Biochemist: The target is bacterial large ribosomal subunit protein uL23: MKDPRDIIKRPIITERTAGMMNDLKYVFEVDIRSNKVEVKKAIEAIFNVKVSNVNTLRVPAKPKRYGRHSGYTSEWKKAFVTLSKDSKPLEFFETV

The starting binder is a nanobody: EVQLVESGGGLVQAGGSLRLSCVASGITLGNDPLAWYRQPPGNERDWVATIFYNLRSYADSVKGRFTVSRDNAKNTLYLQMNSLEPEDTATYYCWDQDRNIWGQGTLVTVSS

Co-folded model of the target and the binder:
Amino acid sequence: MKDPRDIIKRPIITERTAGMMNDLKYVFEVDIRSNKVEVKKAIEAIFNVKVSNVNTLRVPAKPKRYGRHSGYTSEWKKAFVTLSKDSKPLEFFETV
Amino acid sequence: EVQLVESGGGLVQAGGSLRLSCVASGITLGNDPLAWYRQPPGNERDWVATIFYNLRSYADSVKGRFTVSRDNAKNTLYLQMNSLEPEDTATYYCWDQDRNIWGQGTLVTVSS
Repeated sequence: MKDPRDIIKRPIITERTAGMMNDLKYVFEVDIRSNKVEVKKAIEAIFNVKVSNVNTLRVPAKPKRYGRHSGYTSEWKKAFVTLSKDSKPLEFFETV
Repeated sequence: EVQLVESGGGLVQAGGSLRLSCVASGITLGNDPLAWYRQPPGNERDWVATIFYNLRSYADSVKGRFTVSRDNAKNTLYLQMNSLEPEDTATYYCWDQDRNIWGQGTLVTVSS
């Protein structure tokens, strides 16, 4: 099994995704090659919680400019992780 | 070399508070998934809390009393323990899950 950090890259925290936490739904950037089972196992291992469902979405590369250079953002994968109703929630805290 | 070192344990009365520290050397903790475990005398290690980026999770037995936090400038993981009970008596360990590195532990004894 891959290292959990190799699967789960970072949480995605926005006003919209923070609202989803009330429904025990959390959003993460995950390894582009990962599958739903790997994501579920990694989240359960990291946080000691129970996952009921995972949905994934690939975010395509986008054109990007900075200064007089141009390029593309990297394609990446977003995972929507839902915890079981009996699971303990993840607690979010803001940093300044 | 790479190591994690816990400190801040000791003897405290029930209802008291302690703050544990886990200082990393030879690695940068960063946003690694980090955890606290505890081993009560004569028992197995039990999960206490996890921190990963801005998300935290807690065992039911400590929720509302313990707070895990991280100071990346000091490369240190913390566990603030309030309203301590005798059942919190244990050796507390920090763990960097991605690197599979454990500290040596710090003993917390809570007397009634």

How does it sit?

Structural biologist: With each chain numbered sequentially, the nanobody's CDR2 lies across target Ile8 to Pro11, Phe28, Ile46, Phe47 and Glu91 to Phe93. From CDR1 and CDR3, binder Asp32 and Asp98 form salt bridges with target Arg5. All the structures and outcomes here are computed estimates, not measurements.

Biochemist: Is p.Asp98Ser predicted to make this nanobody a better binder?

Structural biologist: Yes, it is. Asp98 pairs with target Arg5 but also sits near the like charge of target Asp3. Serine gives up the salt bridge and a backbone hydrogen bond yet still touches Arg5, as binder Pro33 and Phe52 now do too. Relief of the repulsion probably outweighs the loss. The change stays.

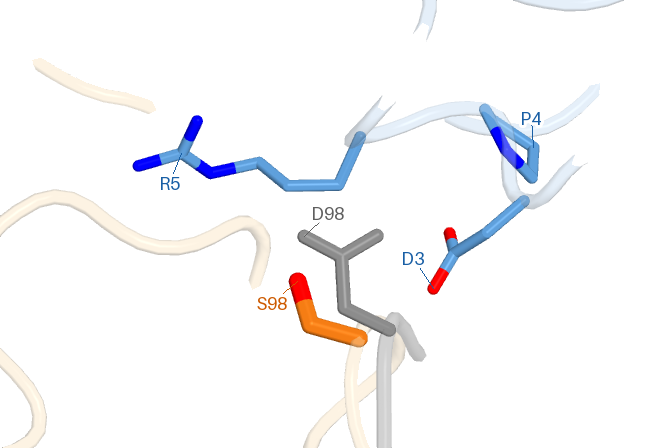
The p.Asp98Ser change beside target Asp3, Pro4 and Arg5, with the old side chain gray, the new one orange and target residues blue. Here and below, any dashes link polar atoms that lie close in one sampled model; some don't hold up in repeat predictions, and the text doesn't count them.

Biochemist: Does the p.Asn31Asp + p.Tyr53Phe + p.Tyr58Phe + p.Gln97Met variant represent a predicted improvement?

Structural biologist: Yes, an improvement. Binder residue 31, previously without steady contact, now hydrogen-bonds through its backbone to target Arg5, and binder Ser98 gains a bond to target Asp3. Phe53, Phe58 and Met97 keep their predecessors' partners: target Arg10 and Pro11, Glu91, and Ile46, respectively. Less polar side chains may suit that packing, but no single change can take the credit. All four carry forward.

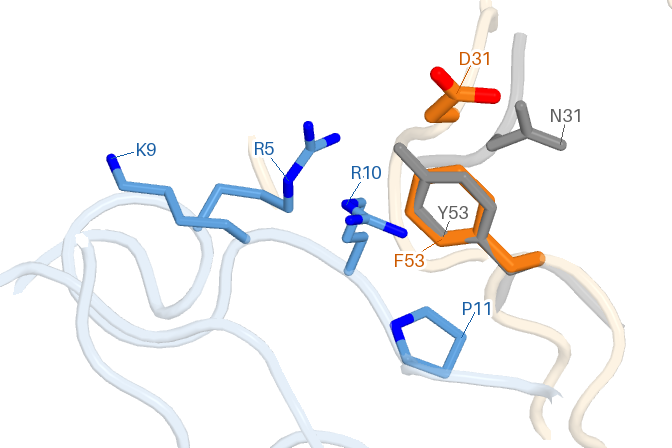
The p.Tyr53Phe and p.Asn31Asp changes with target Arg5, Lys9, Arg10 and Pro11.

Biochemist: What does p.Asn100Asp do to predicted binding?

Structural biologist: Nothing notable; it holds steady. Neither side chain at this CDR3 position makes steady contact with the target, so the new charge presumably has little to act on. Asn100 remains.

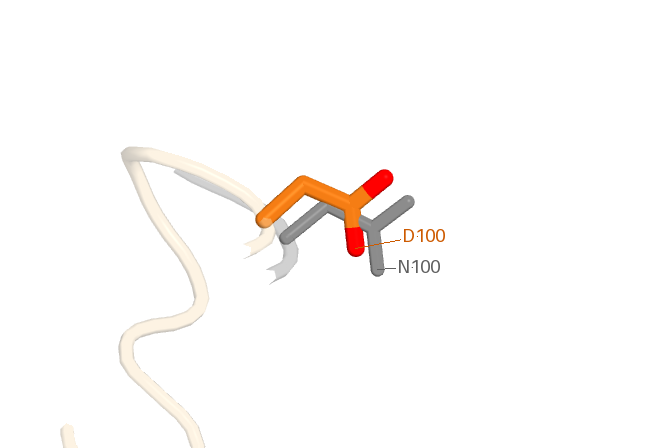
The p.Asn100Asp change, with no target residue near enough to draw.

Biochemist: Briefly: p.Asp31Ser + p.Thr50Asn + p.Phe52Gln + p.Ser98Arg and predicted binding?

Structural biologist: They impair it severely, and the nanobody cannot be placed reliably. In the best design so far, Thr50 and Phe52 cover target Ile46 and Phe47, Asp31 bonds to target Arg5, and Ser98 to target Asp3. Amides may suit that hydrophobic patch poorly, and an arginine could repel Arg5, but the effects can't be separated.

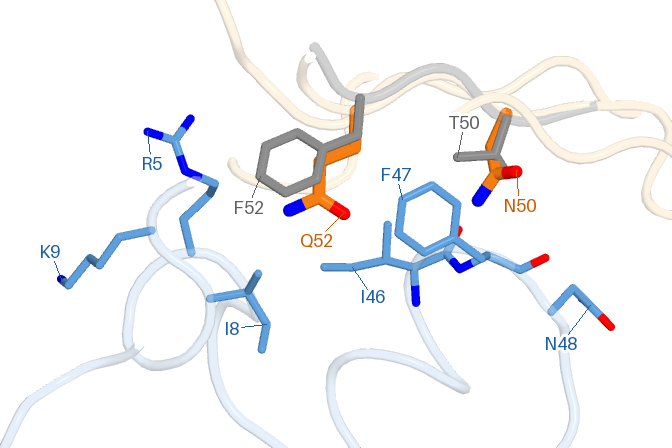
The p.Phe52Gln and p.Thr50Asn changes laid onto the earlier pose, near target Ile8, Ile46 and Phe47.

Biochemist: Does p.Ile51Thr + p.Phe53Leu + p.Asn54His + p.Ser98Tyr give better predicted affinity than the best design so far?

Structural biologist: No, far poorer, with no trustworthy placement. The changes disturb Ile51 and Asn54 at target Phe93, Phe53 at target Arg10 and Pro11, and Ser98 at target Asp3. Any of them could be responsible.

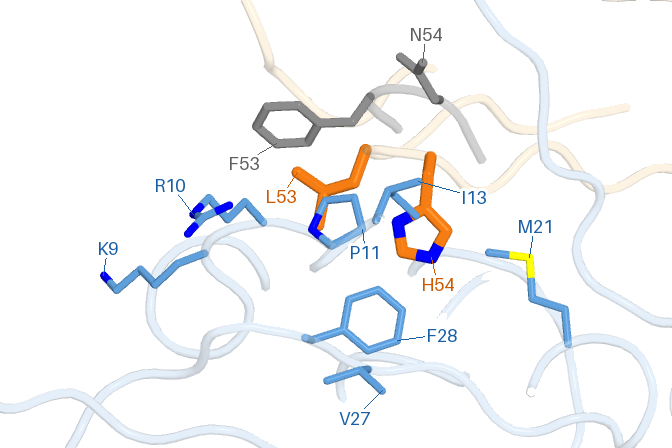
The p.Asn54His and p.Phe53Leu changes laid onto the earlier pose, near target Arg10, Pro11 and Ile13.

Biochemist: Is p.Asn54Tyr expected to make a better binder?

Structural biologist: No, a worse one. Binder Asn54 hydrogen-bonds to the backbone of target Phe93 through both its own backbone and its side chain. Tyrosine keeps the backbone bond and the packing on target Phe92, but loses the side-chain bond, probably the main cost. Binder Ile51 and Ser98 also lose their contacts.

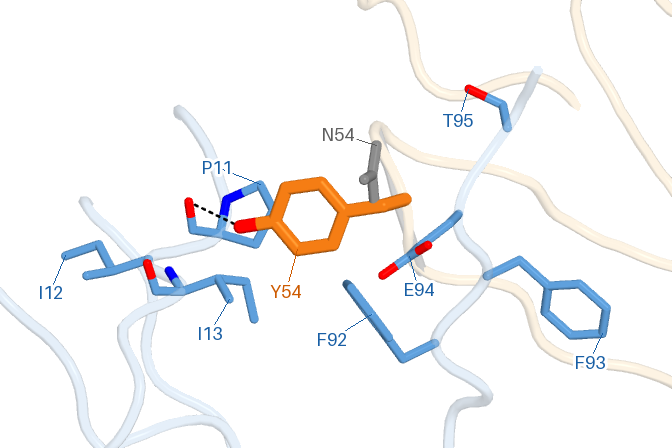
The p.Asn54Tyr change with target Ile13, Phe92 and Phe93.

Biochemist: Does the p.Phe52Glu variant represent an improvement in modelled binding?

Structural biologist: No, a large regression, leaving the binding position uncertain. Binder Phe52 rests on target Arg5, Ile8, Ile46 and Phe47. Although glutamate might pair with Arg5, the site is mostly hydrophobic, and burying a charge there is likely costly.

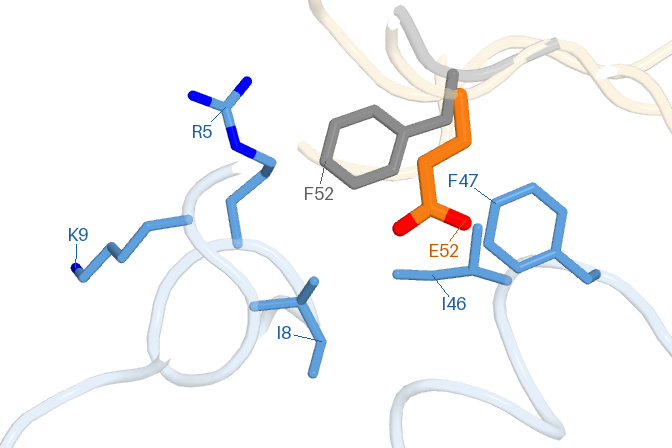
The p.Phe52Glu change laid onto the earlier pose, among target Arg5, Ile8, Ile46 and Phe47.

Biochemist: What does p.Arg56Asn do to computed binding?

Structural biologist: It weakens it greatly. Binder Arg56 forms a salt bridge with target Glu91 and lies against target Phe93. Asparagine keeps only the backbone bond to Glu91, while binder Ile51 leaves Phe93 and Asn54 loses its side-chain bond there. Arginine's length and charge appear to secure this whole edge.

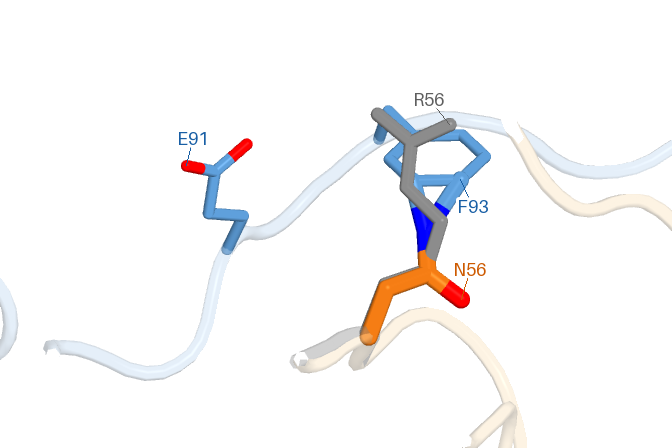
The p.Arg56Asn change with target Glu91 and Phe93.

Biochemist: Briefly: p.Leu55Pro and predicted binding?

Structural biologist: It impairs it badly; no convincing complex emerges. Binder Leu55 reaches into a pocket of target Pro11, Phe28, Phe47, Leu90 and Phe92. Proline would fill less of it and may distort the backbone between Asn54 and Arg56, which both bond to the target.

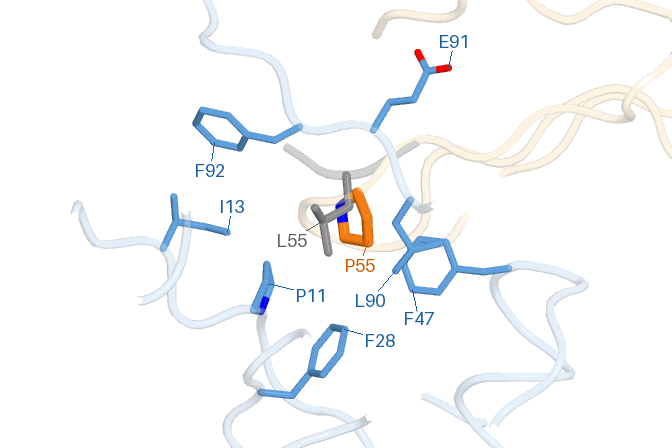
The p.Leu55Pro change laid onto the earlier pose, near target Phe28, Phe47, Leu90 and Phe92.

Biochemist: Does p.Ser57Trp give better expected affinity than the best design so far?

Structural biologist: No, much poorer, and the model finds no dependable fit. Binder Ser57 sits against target Phe47 and hydrogen-bonds to its backbone. Tryptophan removes that hydroxyl and is probably too bulky for the space.

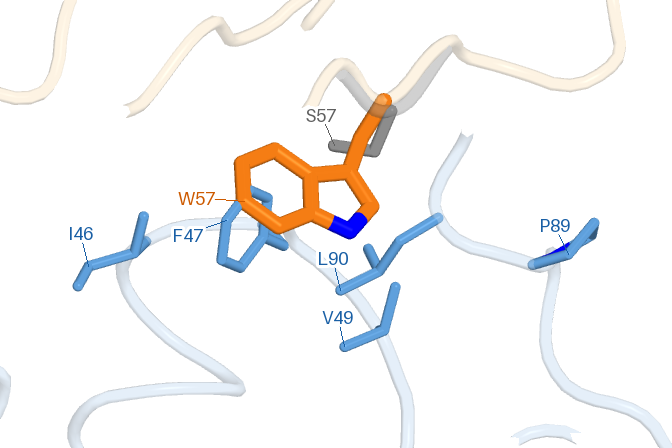
The p.Ser57Trp change laid onto the earlier pose, near target Ile46, Phe47 and Leu90.

Biochemist: Is p.Arg56Trp predicted to make a better binder?

Structural biologist: No, a worse one. Tryptophan keeps the backbone bond and covers target Glu91 and Phe93, but cannot form the salt bridge. Binder Ile51 loses target Phe93, and Leu55 loses target Leu90. The setback is smaller than with asparagine, suggesting that bulk replaces part of what arginine offers.

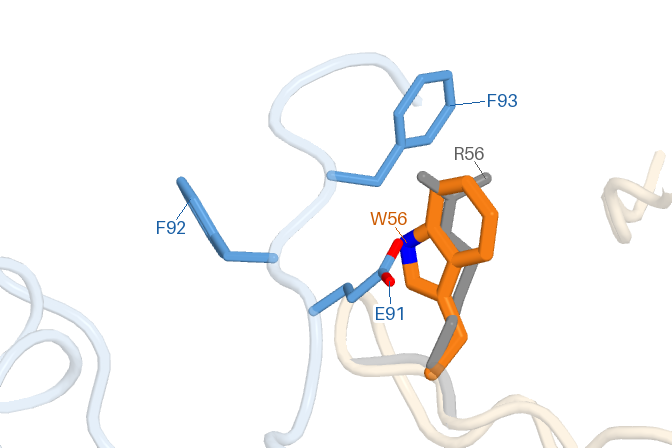
The p.Arg56Trp change with target Glu91, Phe92 and Phe93.

Biochemist: Does the p.Leu55Val variant represent a predicted improvement?

Structural biologist: No, a regression. Valine stays in the pocket but no longer reaches target Phe28, while binder Ile51 and Asn54 lose their packing on target Phe93 and Phe92, respectively. The shorter side chain seems to leave the pocket underfilled.

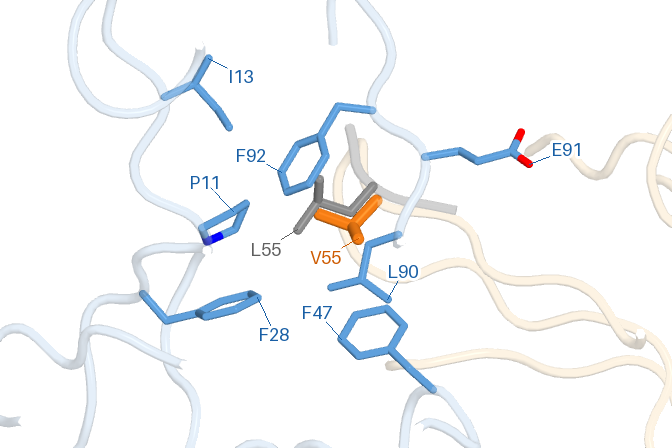
The p.Leu55Val change among target Pro11, Phe28, Phe47 and Phe92.

Biochemist: What does p.Asn54Ile do to modelled binding?

Structural biologist: It weakens it. Isoleucine adds packing on target Ile13 and Phe93 but, like tyrosine, loses the side-chain bond to the Phe93 backbone. Binder Ile51 and Leu55 also shed contacts. Extra hydrophobic surface apparently doesn't repay that bond.

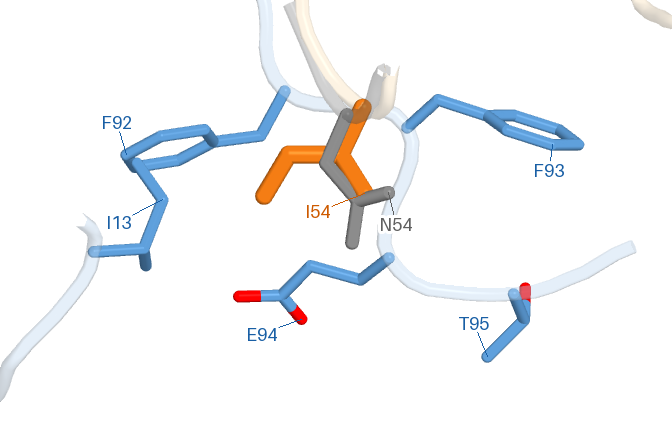
The p.Asn54Ile change with target Ile13, Phe92 and Phe93.

Biochemist: Briefly: p.Asp32Glu + p.Asn54Ser + p.Ser57Ala + p.Ser98Asp and predicted binding?

Structural biologist: They impair it. Glu32 only grazes target Arg5, where Asp32 makes a salt bridge. Ser54 and Ala57 lose the side-chain bonds to the backbones of target Phe93 and Phe47. Asp98 regains its bridge to Arg5, along with its closeness to the like-charged target Asp3. Several losses coincide, so none can be singled out.

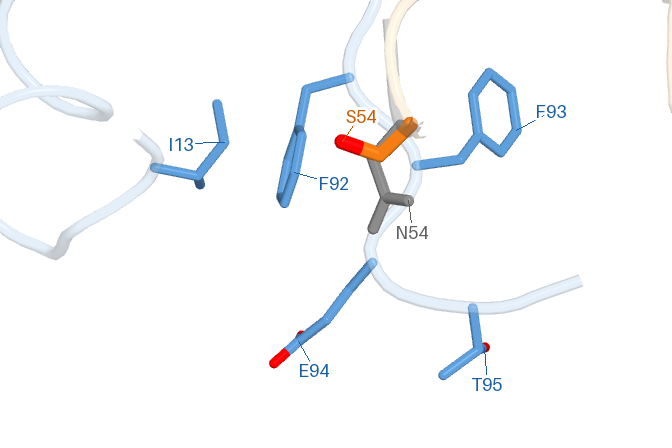
The p.Asn54Ser change with target Ile13, Phe92 and Phe93.

Biochemist: Does p.Phe53Thr give better computed affinity than the best design so far?

Structural biologist: No, poorer. Binder Phe53 spans target Arg10 and Pro11, whereas threonine reaches only Pro11. Binder Pro33 and Phe52 also slip off target Arg5, and Ser98 loses target Asp3. A broad ring may help seat the binder along this stretch.

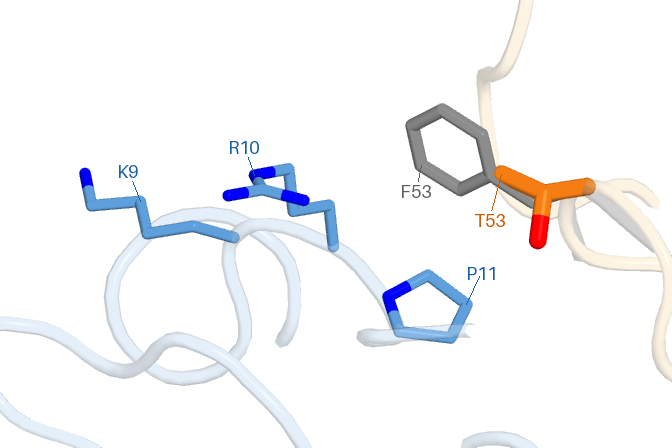
The p.Phe53Thr change with target Lys9, Arg10 and Pro11.

Biochemist: Is p.Leu55Phe expected to make a better binder?

Structural biologist: Yes, it is. Phenylalanine keeps target Phe28, Phe47, Leu90 and Phe92, and trades Pro11 for Ile13, Met21 and Tyr26. The ring probably fills this aromatic pocket more completely. Binder Phe53 also gains target Lys9, and Arg56 packs on target Glu91 as Phe58 leaves it. This becomes the best design so far.

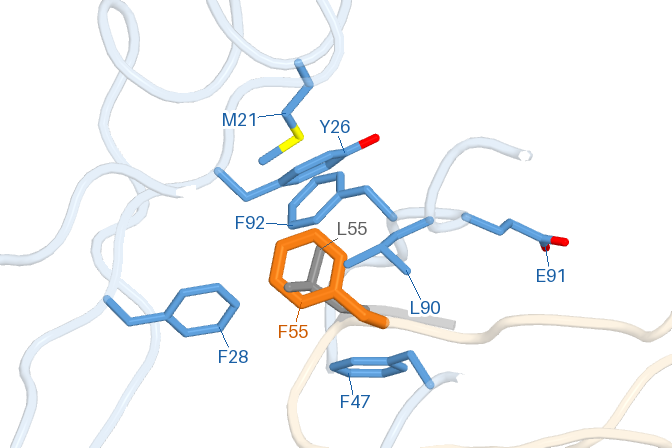
The p.Leu55Phe change among target Met21, Tyr26, Phe28, Phe47 and Phe92.

Biochemist: Does the p.Phe55Gly variant represent an improvement in predicted binding?

Structural biologist: No, a large regression, with no credible docking. Glycine leaves nothing to fill the pocket around target Tyr26, Phe28 and Phe47, and may loosen the loop. That fits the order of valine, leucine and phenylalanine, where larger does better.

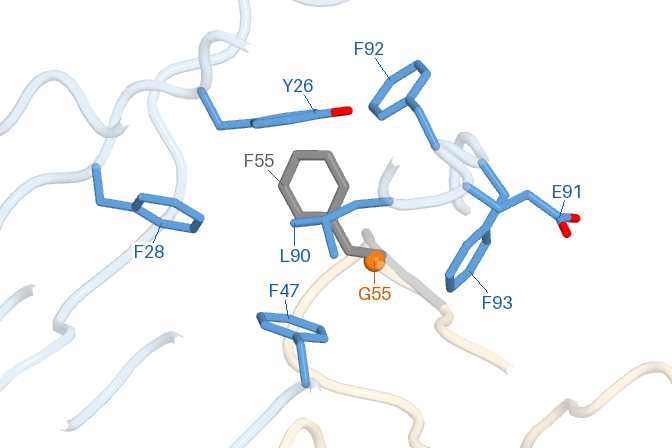
The p.Phe55Gly change laid onto the earlier pose, near target Tyr26, Phe28, Phe47 and Phe92.

Biochemist: What does p.Ser98Ile do to predicted binding?

Structural biologist: It weakens it. In the best design so far, Ser98 hydrogen-bonds to target Asp3 and Arg5; isoleucine merely touches them. Binder Pro33, Trp47 and Phe52 also lose contact with target Pro4, Phe47 and Arg5, respectively. Between opposite charges, a small neutral hydroxyl seems to fit best.

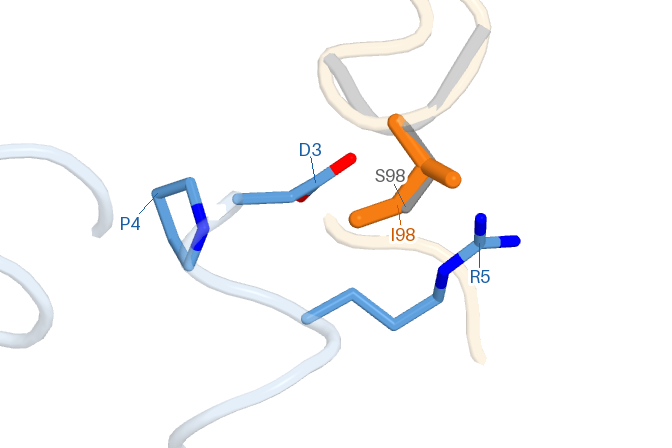
The p.Ser98Ile change with target Asp3, Pro4 and Arg5.

Biochemist: Which design comes out best overall?

Structural biologist: The one with p.Asn31Asp + p.Tyr53Phe + p.Leu55Phe + p.Tyr58Phe + p.Gln97Met + p.Asp98Ser. It is predicted to bind far better than the start, with a confidently modelled interface. Its sequence is: EVQLVESGGGLVQAGGSLRLSCVASGITLGDDPLAWYRQPPGNERDWVATIFFNFRSFADSVKGRFTVSRDNAKNTLYLQMNSLEPEDTATYYCWDMSRNIWGQGTLVTVSS

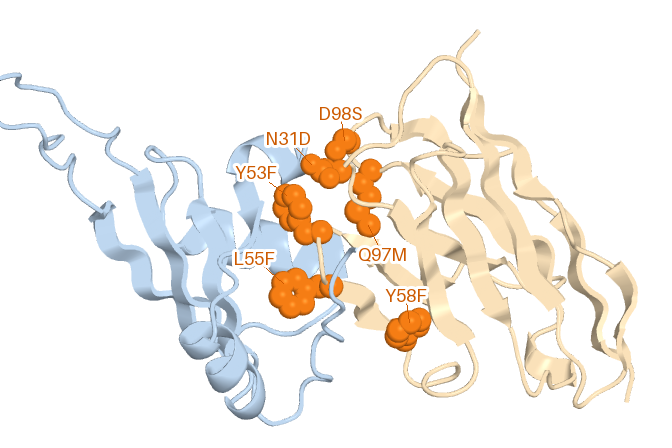
The final complex, with the target pale blue, the binder pale orange and side chains that differ from the start as orange spheres.

Biochemist: So what does this target want from a binder?

Structural biologist: The predictions favor an interface carried by CDR2, with aromatic rings at three binder positions: 55 in the pocket around target Tyr26, Phe28, Phe47 and Phe92; 52 on target Ile8, Ile46 and Phe47; and 53 over target Lys9 to Pro11. Around them, they favor precise polar partners: Asn54 for the target Phe93 backbone, Arg56 for target Glu91, and a small Ser57 for the target Phe47 backbone. Near target Asp3 and Arg5, they favor neutral serine at binder 98, while Asp32 keeps its salt bridge to Arg5.

On the binder, they argue against shrinking 53 or 55, an acid at 52, bulk at 57, losing the charge at 56, trading the hydrogen bonds at 54 or 98 for hydrophobic packing, and an acid at 98 beside target Asp3.